Q: The target is a cytoplasmic protein from Gammaproteobacteria: MSWTLEDLQALIDSRRGWEVDSVDSGTLIINNSEDSLIAYLTVSEQQIVVESILFPEQNVHDVDALNREILQTHKLIPLTNIGVNRVDEVNYYVAYGALSSQAKDKSIIIEIATLFRNAETFIDMYNHHLAY

The starting nanobody, numbered sequentially along its chain, is: QVQLQESGGGLVQAGGSLRLSCAASGTKIRYLAFGWYRQAPGKERELVAGIYAYDVTNYADSVKSRFTISRDNAKNTVYLQMNSLKPEDTAVYYCAAVYFLENEWAYWGQGTQVTVSS

The two are predicted to dock like this:
Amino acid sequence: MSWTLEDLQALIDSRRGWEVDSVDSGTLIINNSEDSLIAYLTVSEQQIVVESILFPEQNVHDVDALNREILQTHKLIPLTNIGVNRVDEVNYYVAYGALSSQAKDKSIIIEIATLFRNAETFIDMYNHHLAY
Amino acid sequence: QVQLQESGGGLVQAGGSLRLSCAASGTKIRYLAFGWYRQAPGKERELVAGIYAYDVTNYADSVKSRFTISRDNAKNTVYLQMNSLKPEDTAVYYCAAVYFLENEWAYWGQGTQVTVSS
């Protein structure tokens, strides 16, 4: 059974600590009240993707060194990956996870909760590459 | 649906200041990146200033140190403070926005005219 955005919103809205907004583009925005992190959830025919922004590329001292370390280490953190998104002229490192569009509801909730926890873990892991 | 409404344009003498506002409705501005664009007659639309996640900002070289982009999440509004205005700043100024997962500006205001007289 494939998830609709409406059914996903209802599922996620039932959870304490999360506030969900839907937007015109078919994305759900999930606010984690505990730490003010935001996750963006999209659904396609094949998958559900959930993403959170970690930090902007401009805060990274040596992008090549960080990217090499990420490729060597991010797979050690279960259920969440790292990529780069571009918003206009600004690149951001993002934490993301992907599930089958037919995933069970418990798996979706676990993925979202794990994403929020792992985003903090990734920031801590790579903090020595960040310049303030 | 997301709607953007600019205000604050007008006629000003060179050396003067204006503050443009972009009021957003239909969403929370904390979910969005914002840009101020301008277009003078016969010219291409150009990015003047952008504000992104973690309040990362960028500016066109022609306006650096003179213009400041900012946002007020409580008022759901983005601002462009324009100081030391020059006749070359004369243009229609547009507010643009995009959700952070999305790569291209999706929402645009109708624009506000700024005219700087010499």

A: Every structure here, and every gain, loss or tie in binding, is a computed estimate rather than a measurement.

Q: Is changing the binder's valine 98 to lysine predicted to weaken binding?

A: No, predicted binding is about unchanged, so the starting design remains the running best. In the CDR3 loop, Val98 only grazes target Val87, whereas lysine forms a salt bridge with target Asp88. Binder Lys28 and Tyr31 lose polar contacts with target Asp21, which may cancel the gain.

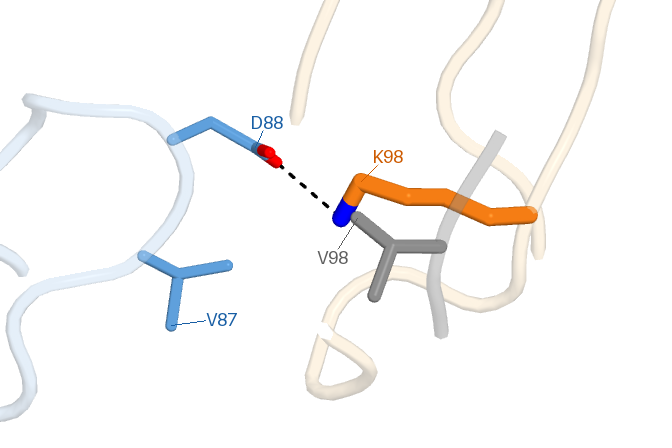
Valine 98 to lysine near target Val87 and Asp88, with the old side chain gray, the new one orange and target residues blue. Dashes in these pictures mark polar contacts in a single prediction; the text follows the consensus of the predictions, so the two can differ.

Q: Is phenylalanine 100 to proline favourable?

A: No, it is predicted to be unfavourable and is dropped. Phe100 in CDR3 rests against target Tyr40, Ile53 and Val87. The smaller proline no longer reaches Val87, and binder Trp105 loses its hydrogen bond to target Asp88.

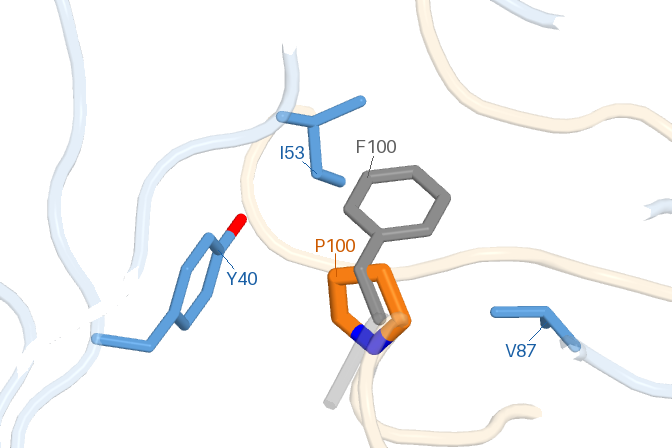
Phenylalanine 100 to proline, with target Tyr40, Ile53 and Val87.

Q: Do valine 98 to serine, glutamate 102 to methionine and asparagine 103 to aspartate improve on the running best?

A: No, predicted binding declines. Within CDR3, Ser98 has no lasting contact, and Met102 gives up glutamate's hydrogen bond to target Ser25. Asp103 gains a backbone hydrogen bond with target Asp88, but may bring like charges too close.

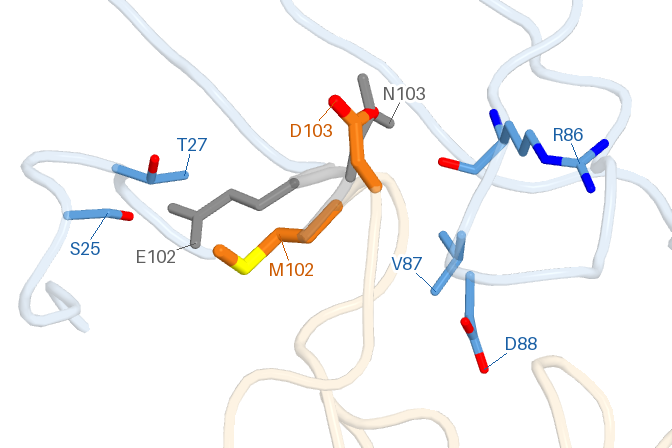
Glutamate 102 to methionine and asparagine 103 to aspartate, with target Ser25 and Arg86 to Asp88.

Q: What's the verdict on tyrosine 31 to leucine, asparagine 58 to valine and leucine 101 to isoleucine?

A: Strongly unfavourable in the prediction, with no reliable pose. Tyr31 in CDR1 hydrogen-bonds to target Asp21 and Asn31, which leucine's side chain cannot do. Asn58 in CDR2 is peripheral, while Leu101 in CDR3 lies against target Tyr40 and Glu51. The changes cannot be judged separately.

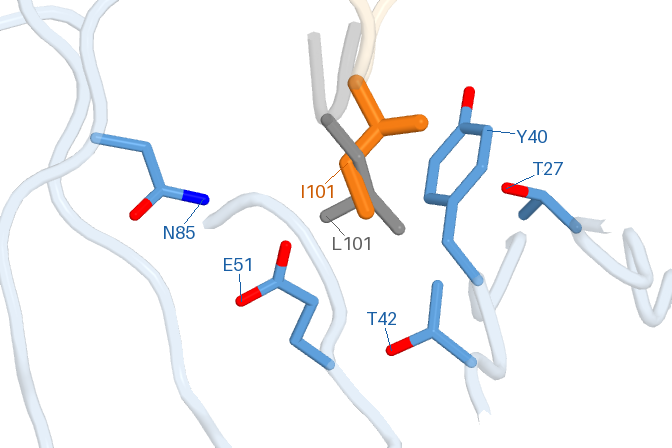
Leucine 101 to isoleucine, with target Tyr40, Thr42 and Glu51.

Q: Do tyrosine 52 to isoleucine, alanine 53 to leucine and leucine 101 to lysine weaken binding?

A: Yes, it is predicted to be weaker. The pose shifts, and Lys101 pairs with target Glu51. In CDR2, however, Ile52 lacks tyrosine's hydrogen bond to target Asp88, and Leu53 loses alanine's backbone bond to target Tyr92. The new contacts apparently fail to compensate.

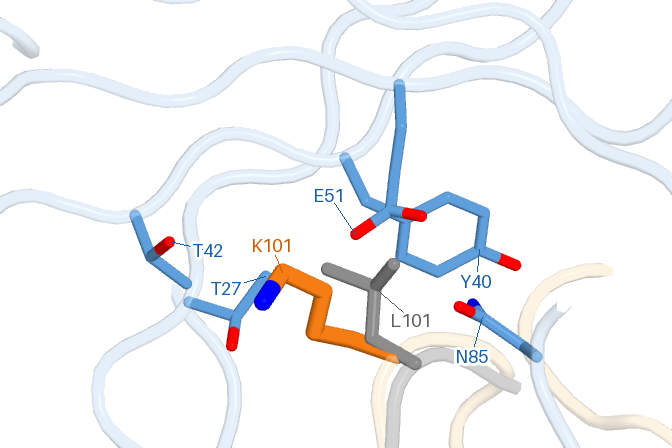
Leucine 101 to lysine, with target Tyr40, Thr42 and Glu51.

Q: Are tyrosine 52 to arginine, leucine 101 to phenylalanine and glutamate 102 to glutamine favourable?

A: No, the prediction is unfavourable, and the binder's placement is uncertain. Arginine might seem suited to target Asp88, but it replaces a ring that also covers target Val90 and Tyr92. Added bulk at 101 or lost charge at 102 could matter too.

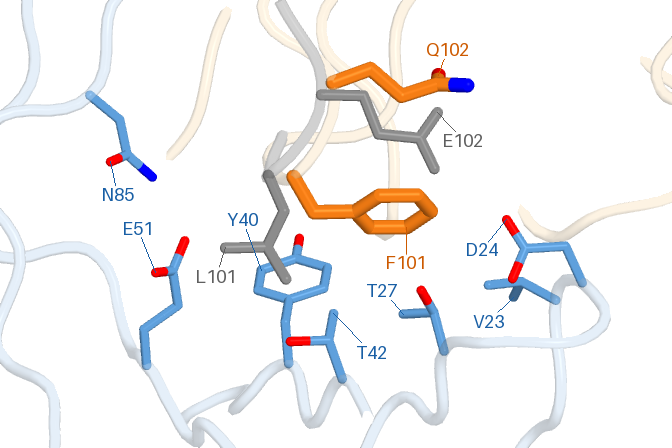
Leucine 101 to phenylalanine and glutamate 102 to glutamine, with target Asp24, Tyr40 and Glu51.

Q: Do threonine 27 to glycine, tyrosine 52 to arginine and leucine 101 to isoleucine beat the running best?

A: No, predicted binding falls sharply, with no dependable pose. Thr27 only brushes target Val23, though glycine may loosen CDR1. Arg52 and Ile101 each recur from a losing round, but neither is tested alone.

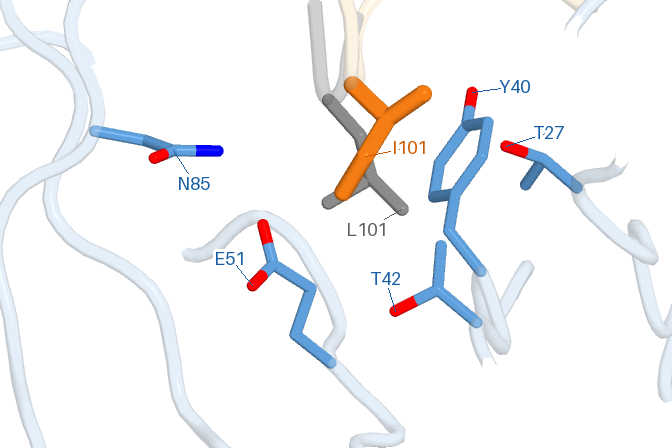
Leucine 101 to isoleucine, with target Thr27, Tyr40 and Asn85.

Q: What's the verdict on tyrosine 31 to serine?

A: Unfavourable, with far weaker predicted binding and no trustworthy pose. Tyr31 spreads across target Asp21, Ile29, Asn31 and Ile38. Serine keeps a hydroxyl but lacks the ring's surface and reach, so this isolated change suggests the aromatic side chain is an anchor.

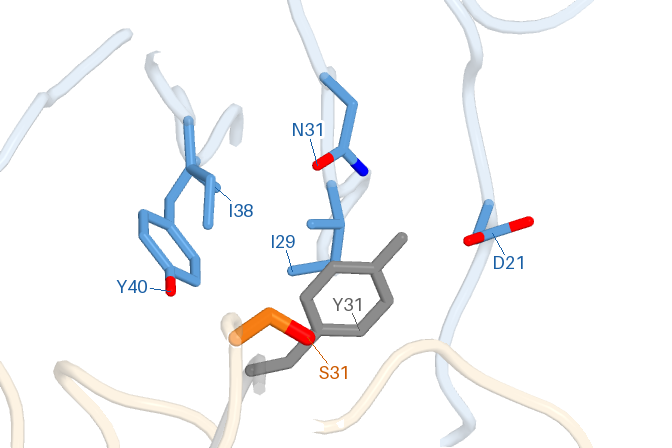
Tyrosine 31 to serine, with target Asp21, Ile29, Asn31, Ile38 and Tyr40.

Q: Do valine 56 to isoleucine, phenylalanine 100 to valine and asparagine 103 to arginine make a weaker binder?

A: Yes, weaker in the model. Val56 in CDR2 sits against target Pro56 and Gln58, Phe100 covers a hydrophobic patch, and Asn103 skims target Arg86, which could repel arginine. With no settled pose, the cause stays open.

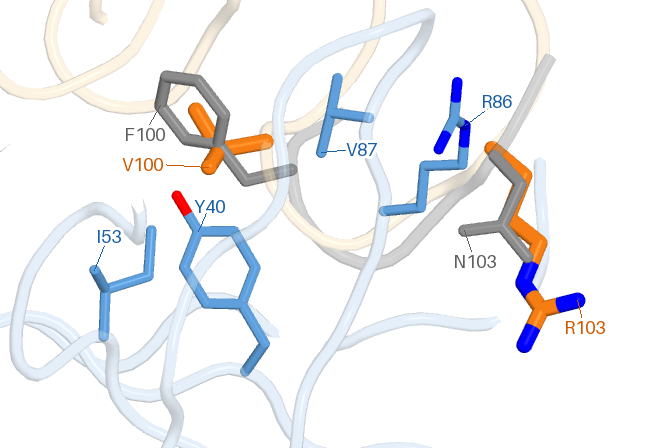
Phenylalanine 100 to valine and asparagine 103 to arginine, with target Tyr40, Ile53, Arg86 and Val87.

Q: Is asparagine 58 to lysine favourable together with phenylalanine 100 to proline?

A: Yes, it is predicted to be favourable, and the pair becomes the running best. Where Asn58 hardly meets the target, lysine forms a salt bridge with target Glu89, hydrogen-bonds to its backbone and leans on Val90. Pro100 again lets go of target Val87. Since proline alone does worse, Lys58 probably supplies the gain.

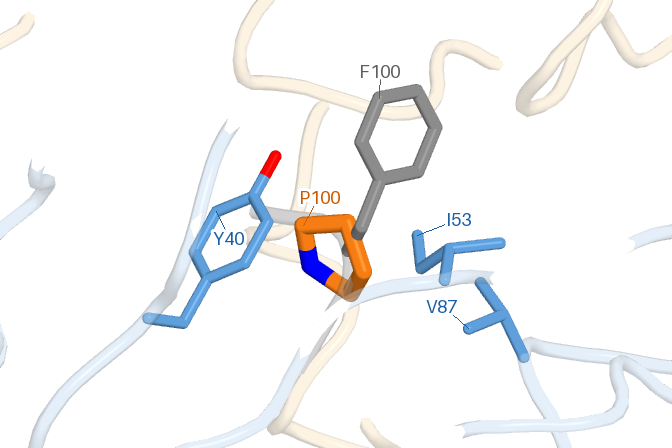
Phenylalanine 100 to proline, with target Tyr40, Ile53 and Val87.

Q: Do lysine 58 to glutamate, glutamate 102 to lysine and tyrosine 107 to tryptophan improve on the running best?

A: No, predicted binding declines steeply, and no convincing pose emerges. Glu58 would face target Glu89 with the same charge, a plausible cause. However, Glu102's bond to target Ser25 is also at stake, and position 107, at the edge of CDR3, grows bulkier.

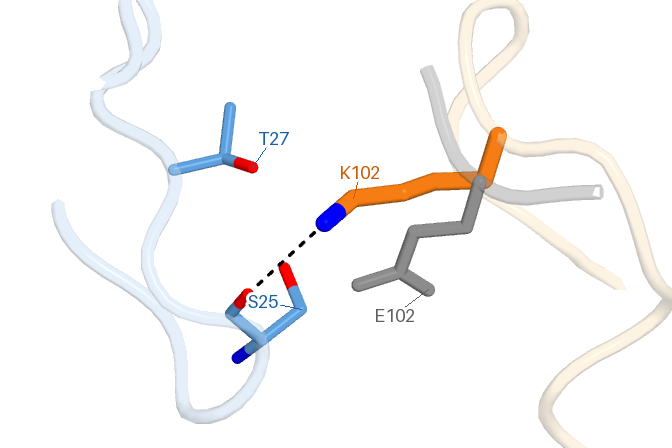
Glutamate 102 to lysine, with target Ser25 and Thr27.

Q: What's the verdict on valine 98 to lysine in the current running best?

A: Favourable: predicted binding improves, and the change is kept. Lysine again trades a glancing contact with target Val87 for a salt bridge with Asp88. This time binder Tyr99 also gains packing against target Thr27 and Tyr40, while binder Lys28 switches from target Asp21 to Glu19. A change that ties in one setting can help in another, here perhaps because Pro100 reshapes the loop.

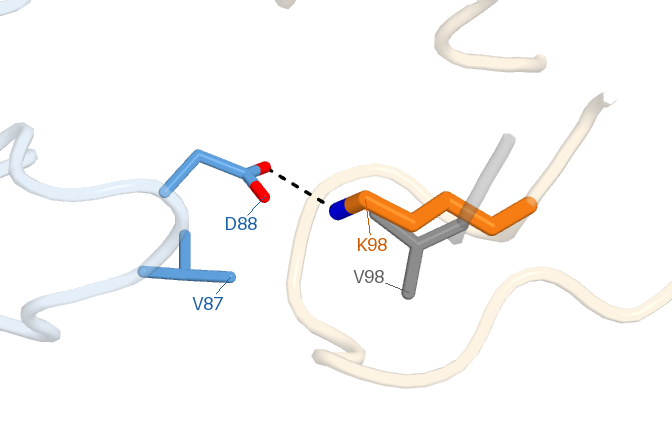
Valine 98 to lysine, with target Val87 and Asp88.

Q: Do tyrosine 52 to tryptophan, tyrosine 54 to tryptophan and tyrosine 107 to serine weaken binding?

A: No, it is predicted to strengthen, giving a new running best. Tyr52 by now only packs against target Asp88, and tryptophan adds a hydrogen bond. Trp54 in CDR2 still covers target Leu54, Phe55 and Pro56, though it leaves Ile53. Ser107 gives up contact with target Val23. Broad rings that can donate hydrogen bonds seem to suit this surface, but the credit cannot be divided.

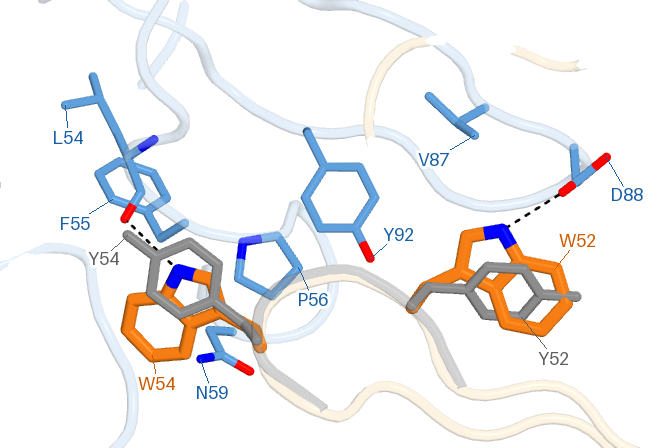
Tyrosines 52 and 54 to tryptophan, with target Leu54, Phe55, Pro56 and Asp88.

Q: Are glycine 26 to arginine, arginine 30 to asparagine and asparagine 103 to threonine favourable?

A: No, they are predicted to be very unfavourable, and the pose moves. In CDR1, Arg30 hydrogen-bonds to target Asn31 and the Ser36 backbone and lies along Ile38. The shorter asparagine holds none of these, and Arg26 finds no partner. Thr103 also loses asparagine's bond to the backbone of target Asp88.

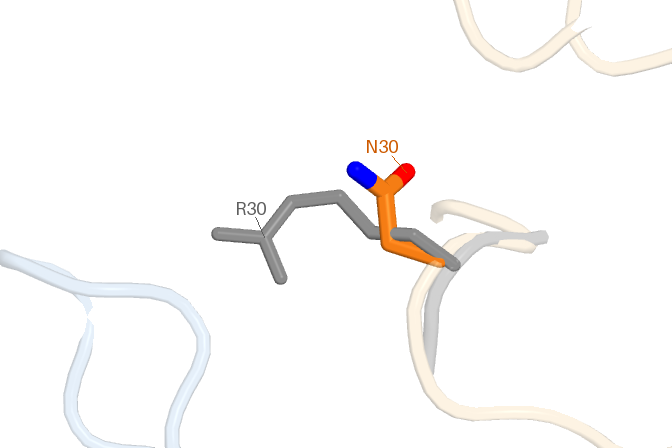
Arginine 30 to asparagine, with the old binder laid onto the new pose and no target residue near enough to draw.

Q: Do lysine 28 to histidine, tyrosine 31 to aspartate and asparagine 103 to tyrosine improve on the running best?

A: No, predicted binding is far weaker, in a shifted pose. His28 in CDR1 loses the salt bridge with target Glu19, and Asp31 retains only target Ile38 of tyrosine's partners. Tyr103 gains contacts with target Arg86 and Val87, apparently too little to offset a loosened CDR1.

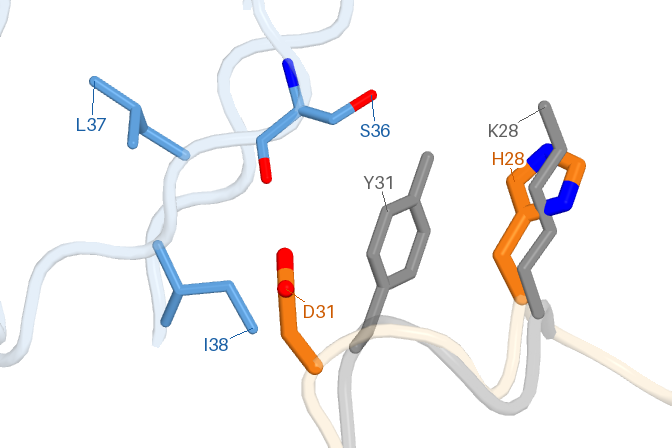
Tyrosine 31 to aspartate and lysine 28 to histidine, with the old binder laid onto the new pose, near target Ser36, Leu37 and Ile38.

Q: What's the verdict on tyrosine 99 to phenylalanine, asparagine 103 to isoleucine and alanine 106 to leucine?

A: Favourable: predicted binding improves, and these CDR3 changes are kept. Phe99 sheds tyrosine's hydrogen bonds to the target backbone but still nestles among target Val23, Thr27, Ile29 and Tyr40, adding Asp24. Ile103 loses the bond to target Asp88, and Leu106 has less contact with Val23 than alanine does. Binder Leu101 gains packing on target Tyr92, but the contacts do not clearly explain the improvement.

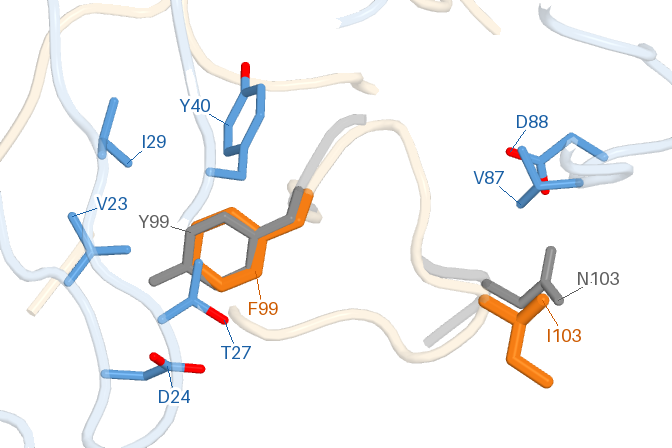
Tyrosine 99 to phenylalanine and asparagine 103 to isoleucine, with target Val23, Ile29, Tyr40, Val87 and Asp88.

Q: Which design is best overall?

A: That one, predicted to bind far better than the start, with a confidently modelled interface. It carries Trp52, Trp54, Lys58, Lys98, Phe99, Pro100, Ile103, Leu106 and Ser107.

Its sequence is: QVQLQESGGGLVQAGGSLRLSCAASGTKIRYLAFGWYRQAPGKERELVAGIWAWDVTKYADSVKSRFTISRDNAKNTVYLQMNSLKPEDTAVYYCAAKFPLEIEWLSWGQGTQVTVSS

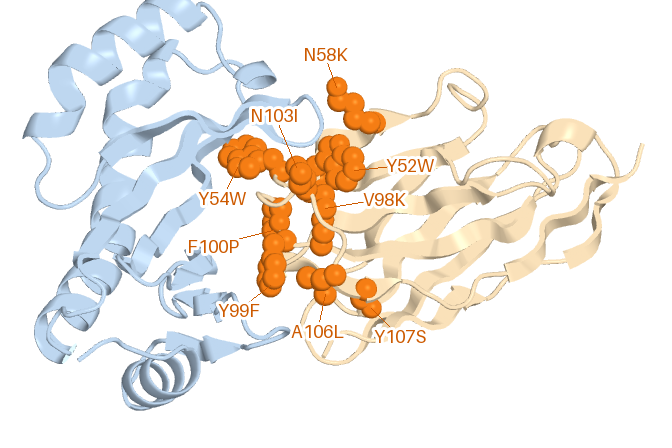
The final complex, with the target pale blue, the binder pale orange and changed side chains as orange spheres.

Q: What does this target want from a binder?

A: The predictions favor a hydrophobic centre with positive charges facing the target's acidic residues. Binder Phe99, Pro100 and Leu101 cover the surface around target Ile29, Tyr40 and Ile53. Binder Tyr31 and Arg30 hold target Asn31 and Ile38. Large aromatics at binder 52 and 54 meet target Asp88 and Leu54 to Pro56, while small Ala53 bonds through its backbone to target Tyr92.

Binder Lys28 pairs with target Glu19, and Lys98 with Asp88. Lys58 appears to help on arrival, though its bridge to target Glu89 is not among the final design's main contacts.

The clearest thing to avoid is shrinking binder Tyr31. Designs that shorten Arg30, make 58 acidic, lose the ring at 52 or replace Leu101 also fare worse in the predictions, although those changes always come with others.